# Interface substitutions in a nanobody against a DUF6922 domain-containing protein

The starting design was a 123-residue nanobody that met its target, a DUF6922 domain-containing protein, mainly through CDR3.

Target sequence: MKTNHTIQDLSPHLFWDVDFATLSFEKSKDQIIYKVLEFGLMKDWNIIKDVYGLETIKNISLELRSLDVVTLAFLSNLFQIDKSNFRCYKLRQSNPSFWNY

Starting design: EVQLLESGGGEVQPGGSLRLSCAASGFTVSSSIMSWYRQAPGKQREWVSTITSSGRIFYAESVKGRFTISRDNAKNTLYLQMSSLRAEDTAVYYCAKDVPIDGDNSYMYERYWGQGTLVTVKP

All structures and changes in binding were computational predictions, and none was measured in the laboratory. Residues were numbered sequentially along each chain, without an antibody scheme.

Binder I33, T52, R56 and F58 gathered around target W16, while framework W47 lay against target H13 and L41. In CDR3, Y107 and M108 both met target Y34, and D98, Y109 and R111 touched target F39. Binder Y109 also hydrogen-bonded to target D17, and framework W113 to target D68.

## CDR3 beside target Y34 and F39

The first design combined S106→N and R111→Y. Binder S106 had no stable contact, whereas R111 hydrogen-bonded to the backbone of target E38 and touched target F39 and D68. Predicted affinity came out far behind that of the starting design, and no reliable binding mode emerged. Loss of the arginine's hydrogen bond was a plausible cause, although the substitutions were not separated.

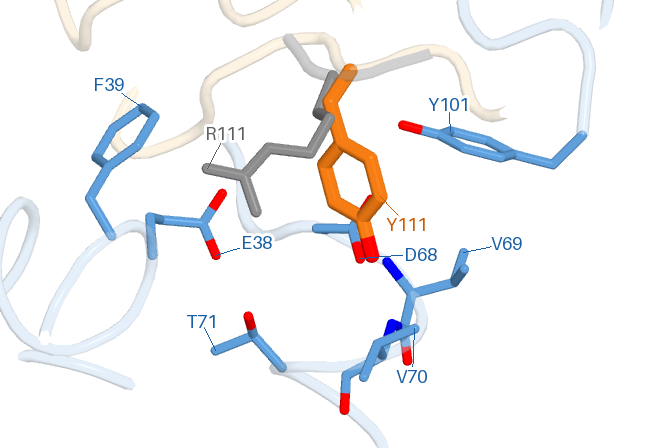
R111→Y is overlaid on the earlier pose near target E38, F39 and D68, with the old side chain gray, the new one orange and target residues blue. The close-ups each come from a single predicted structure, whose polar contacts are dashed; only those that persist from model to model count as bonds in the text.

M108→F replaced a methionine lying against target Y34, L64, R65 and S66. The prediction was that binding went up, and this became the best design so far. Phenylalanine kept the same neighbors, so its rigid ring probably filled this partly hydrophobic site better than the flexible methionine.

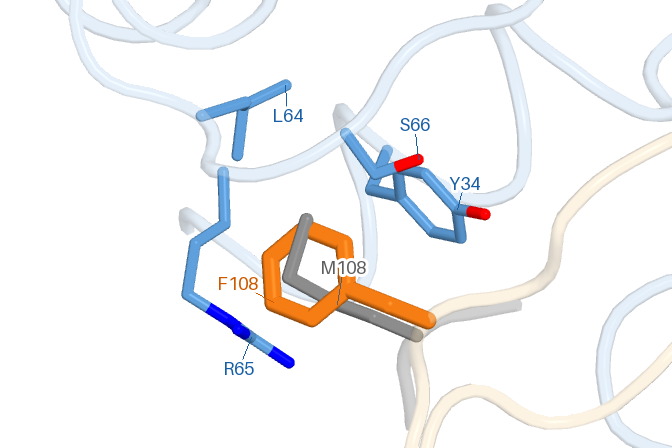
M108→F is shown among target Y34, L64, R65 and S66.

I101→N and F108→D together replaced an isoleucine touching target W99 and the newly placed ring. In silico, the pair looked like a major downgrade. The binder could not be placed with confidence, perhaps because two hydrophobic contact residues had become polar at once.

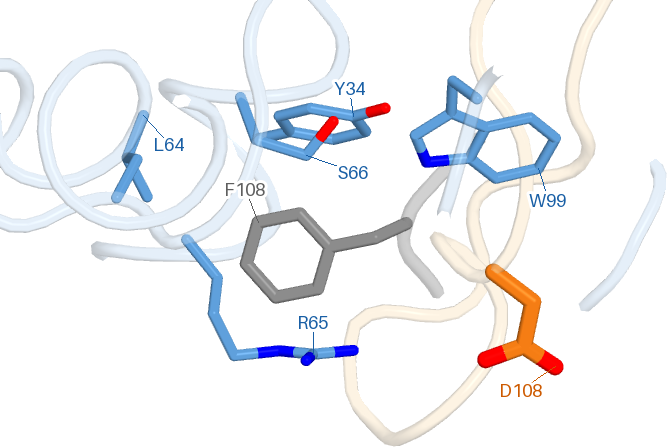
F108→D is overlaid on the earlier pose beside target Y34, L64, R65 and S66.

V99→T, at a position without a persistent contact, was paired with F108→E at the site formed by target Y34 and L64 to S66. Computed affinity fell far behind the best design so far. The glutamate touched target Y34 and formed a salt bridge and a backbone hydrogen bond with target R65, but lost L64 and S66. Binder W113 also lost a contact with target V70. The new polar bonds apparently could not replace the ring's packing, though V99→T may have contributed.

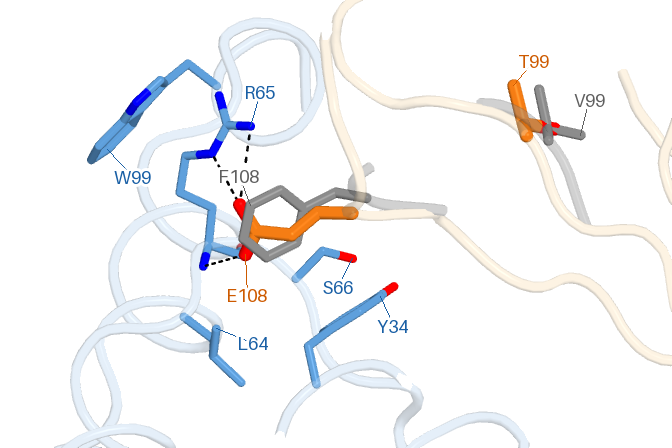
F108→E and V99→T are shown with target Y34, L64, R65, S66 and W99.

## The base of CDR3 and target F39

D98→H changed an aspartate that rested against target F39. Binding was predicted to fall sharply. No dependable pose was obtained, so contacts could not explain the loss.

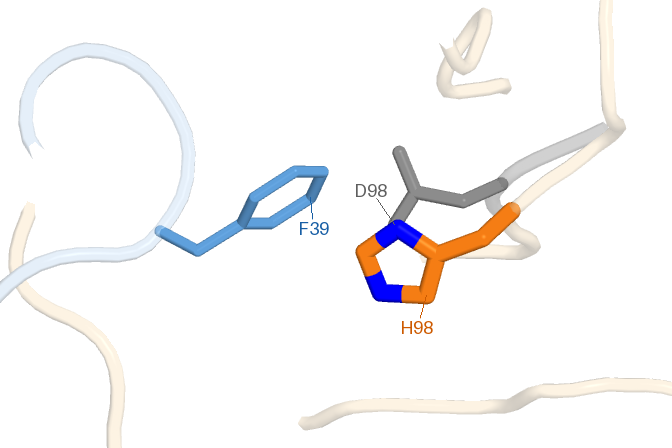
D98→H is shown beside target F39.

D98→E lengthened the same side chain next to target F39 while retaining its charge. When modelled, it appeared to be a large step down. The glutamate touched target W16 instead of F39, and binder T50 also met W16, suggesting that the longer acid was accommodated only by an unfavorable shift of the binder.

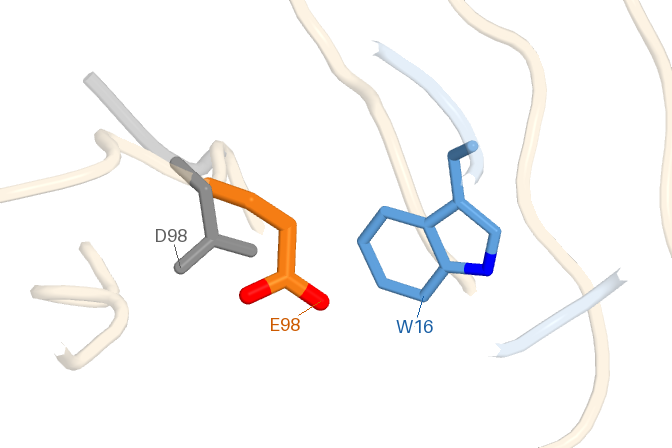
D98→E is shown near target W16, with the old binder overlaid on the new pose.

D98→V and V99→Y altered the aspartate at target F39 and its uninvolved neighbor. Predicted affinity trailed the best design so far by a wide margin. Binder V98 reached target W16 and F39, while Y99 only grazed target F98. Contacts were gained elsewhere, including a salt bridge from binder R111 to target E38, but binder F58 left target W16 and binder W113 left target V70. The additional contacts seemed to reflect a rearranged interface with a poorer overall fit.

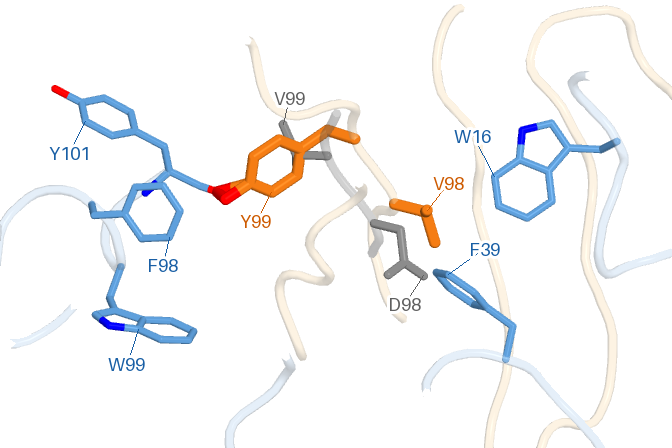
D98→V and V99→Y are shown with target W16, F39 and F98.

## Along the CDR3 loop

D98→L, beside target F39, was combined with Y107→W, where tyrosine had lain across target D30, Q31 and Y34. Binding was predicted to drop steeply, and the complex had no well-defined arrangement. Either the branched leucine or the bulkier tryptophan might have fitted poorly.

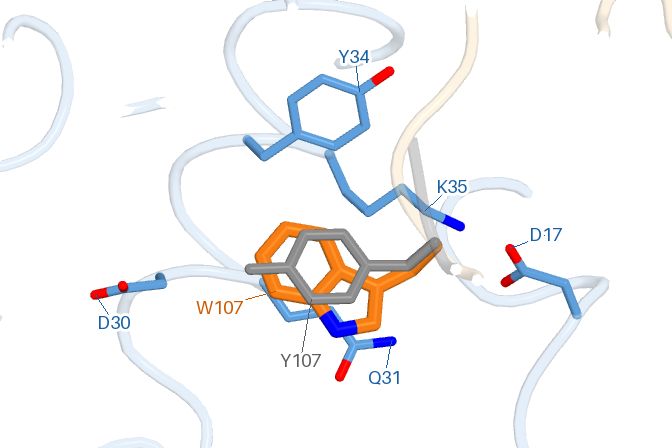
Y107→W is shown with target D30, Q31 and Y34.

N105→Y changed a residue with no regular partner, while F108→M restored methionine where the ring touched target Y34 and L64 to S66. Checked computationally, this looked like a severe downgrade. Binder Y105 met target R65, and M108 retained only target Y34 and L64. Undoing the earlier gain probably accounted for some of the loss, and the new tyrosine may have competed for R65.

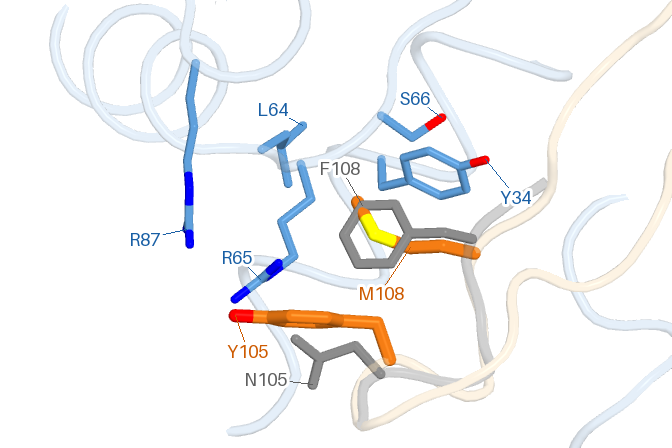
F108→M and N105→Y are shown with target Y34, L64, R65 and S66.

E110→H and R111→K replaced a glutamate salt-bridged to target R92 and the arginine contacting target E38, F39 and D68. Modelled affinity came out far behind, with no trustworthy pose. Histidine lacks the negative charge for that salt bridge, and lysine lacks arginine's flat hydrogen-bonding group, so either could have been responsible.

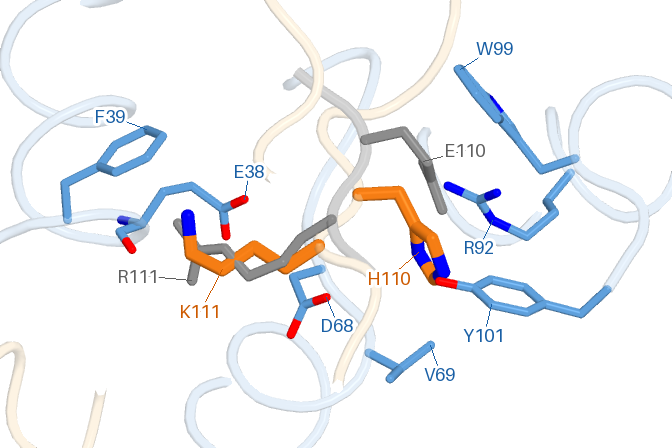
R111→K and E110→H are overlaid on the earlier pose near target E38, F39, D68 and R92.

I101→P replaced the isoleucine against target W99. Binding was predicted to be much weaker, and the binder's placement was uncertain. Proline may have both disturbed the hydrophobic contact and constrained the loop unfavorably.

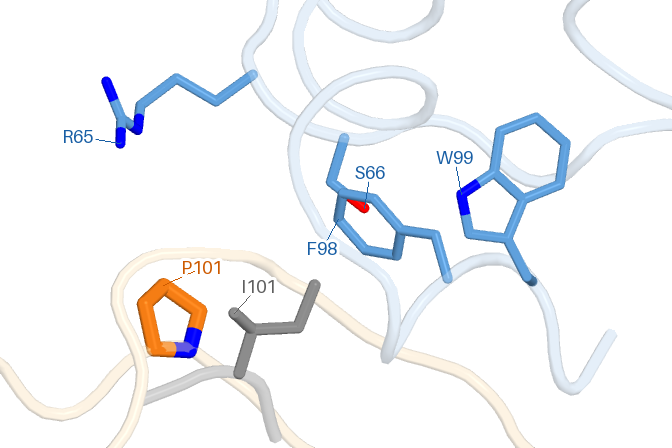
I101→P is shown with target R65, S66, F98 and W99.

Y107→P removed the ring spanning target D30, Q31 and Y34. In silico, this was a substantial setback, and no convincing complex formed. Proline presumably could not cover the same helical surface and may also have bent the loop.

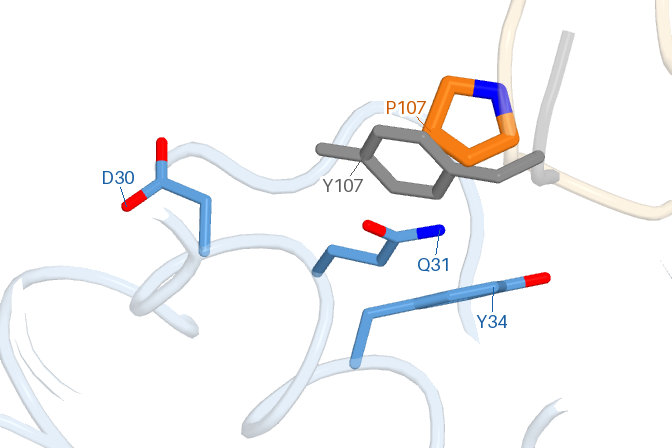
Y107→P is shown beside target D30, Q31 and Y34.

## The surface around target W16

D98→Y, made on the design that still carried only M108→F, replaced the aspartate touching target F39. Its predicted affinity came out ahead, and the substitution was carried forward. Tyrosine contacted both target W16 and F39, although binder W47, T52 and Y109 lost contacts with target L41, W16 and F39, respectively. A large ring probably suited the space between the two target aromatics. Merely touching both seemed insufficient, since valine had also done so.

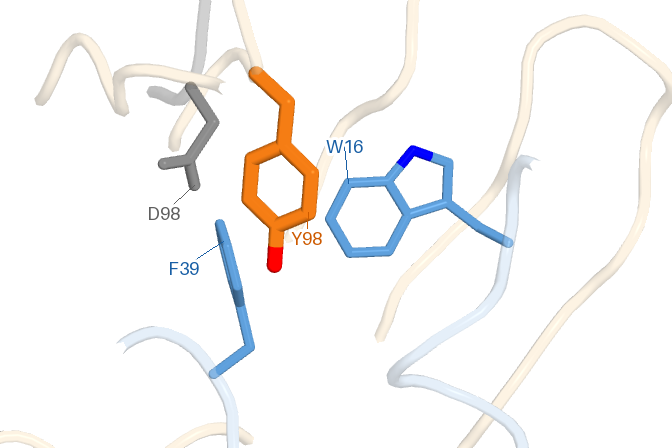
D98→Y is shown with target W16 and F39.

I33→V shortened a CDR1 residue touching target W16, and F58→Y added a hydroxyl to a CDR2 ring that by then lay against target P12 and H13. Binding was computed to rise, making this the best design so far. Both residues kept their partners, so the contacts neither explained the gain nor assigned it to one substitution.

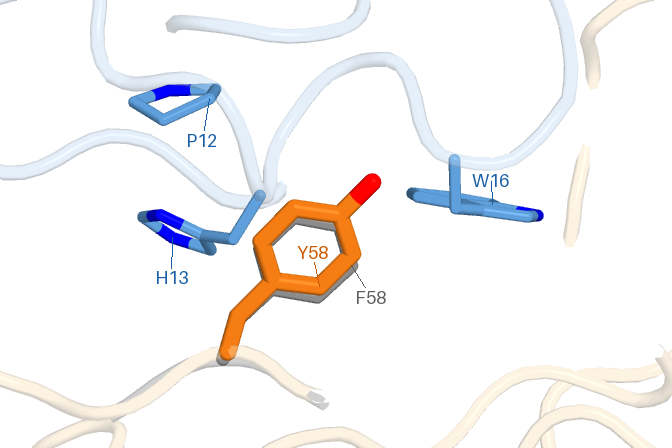
F58→Y is shown with target P12, H13 and W16.

## CDR3 against the target's aromatic residues

Y107→F removed the hydroxyl from the ring over target D30, Q31 and Y34. In the model it looked like an even trade, and tyrosine was retained. Phenylalanine made the same contacts, suggesting that the ring did most of the work here.

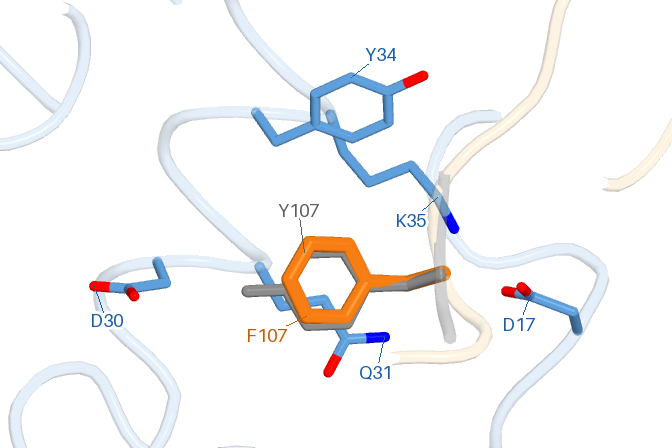
Y107→F is shown with target D30, Q31 and Y34.

Y98→F made the same chemical change beside target W16 and F39. Predicted affinity came out behind the best design so far. Both contacts persisted, which implied some benefit from the hydroxyl's reach or polarity, although no hydrogen bond was identified to explain it.

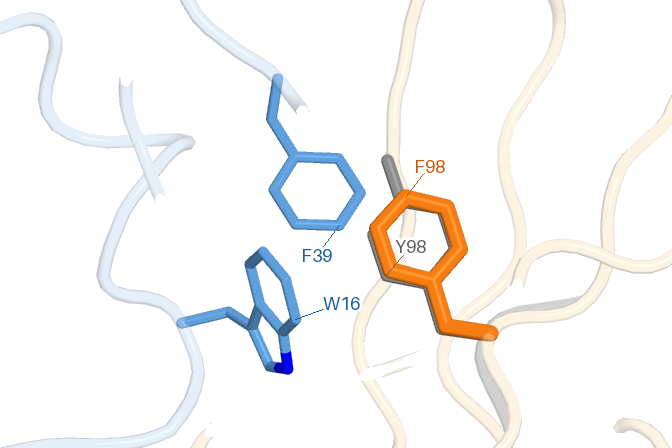
Y98→F is shown beside target W16 and F39.

Y98→D returned the original aspartate in place of the ring touching target W16 and F39. Predicted binding went down by a large margin. Aspartate reached only F39, while binder W47 regained target L41 and binder T52 and Y58 met target W16. These contacts apparently could not compensate for the missing ring.

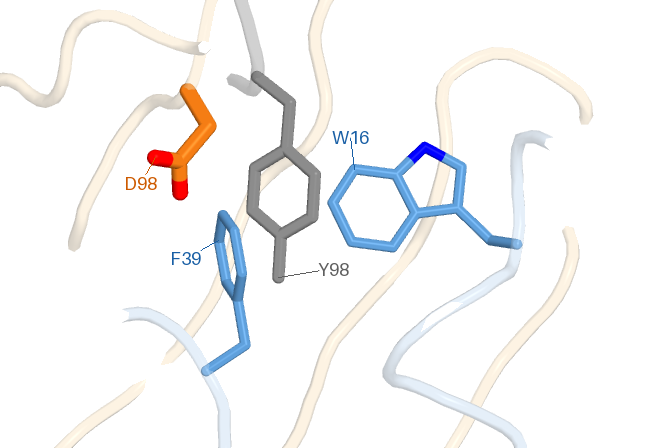
Y98→D is shown with target W16 and F39.

R111→N replaced the arginine that hydrogen-bonded to the backbone of target E38 and lay against target F39. Assessed in silico, it looked like a marked downgrade. Asparagine lost the hydrogen bond and scarcely reached F39, although binder Y109 gained a hydrogen bond to target W16. Arginine's length and terminal group were probably needed to make both of its contacts.

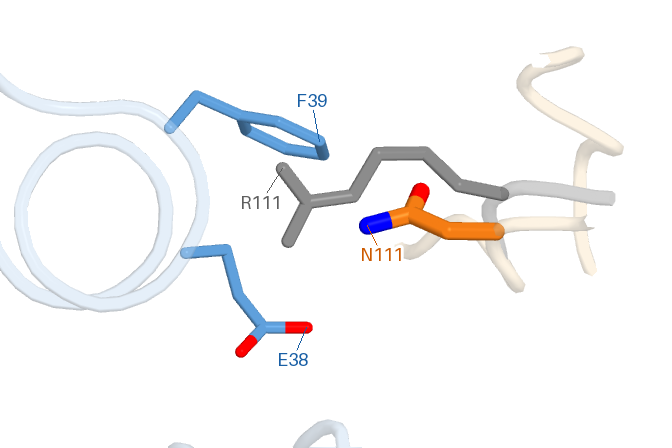
R111→N is shown beside target E38 and F39.

## The complete interface

The best design overall carried I33→V, F58→Y, D98→Y and M108→F. It was predicted to bind far better than the starting design, with a confidently modelled interface.

Final design: EVQLLESGGGEVQPGGSLRLSCAASGFTVSSSVMSWYRQAPGKQREWVSTITSSGRIYYAESVKGRFTISRDNAKNTLYLQMSSLRAEDTAVYYCAKYVPIDGDNSYFYERYWGQGTLVTVKP

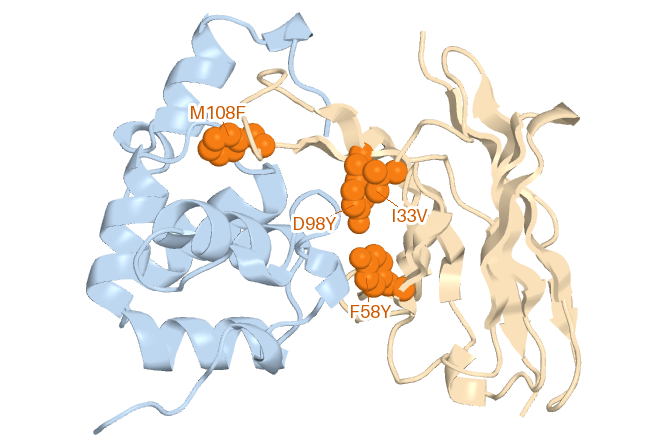
The final complex is shown with the target pale blue, the binder pale orange and the side chains that differ from the start as orange spheres.

The predictions favored a CDR3 that presented aromatic rings to the target's own aromatic residues. Binder position 98 did best as tyrosine against target W16 and F39, and position 108 as phenylalanine against target Y34 and L64 to S66. Position 107 accepted either ring over target D30, Q31 and Y34. Arginine was preferred at 111, where it reached the backbone of target E38. Binder V33 and Y58 were favored as a pair, at target W16 and at target P12 and H13, respectively. The final interface also placed binder I101 against target W99, and included a hydrogen bond from binder Y109 to target D17 and a salt bridge from binder D102 to target R65, though Y109 and D102 were never varied.

The predictions argued against acids or histidine at binder position 98, proline at 101 or 107, and asparagine at 111. Acids at 108, aliphatic residues at 98 and replacement of E110 also fared poorly, but were tested only alongside other substitutions. New polar bonds alone did not guarantee a predicted gain, and the favored designs preserved or extended the aromatic packing.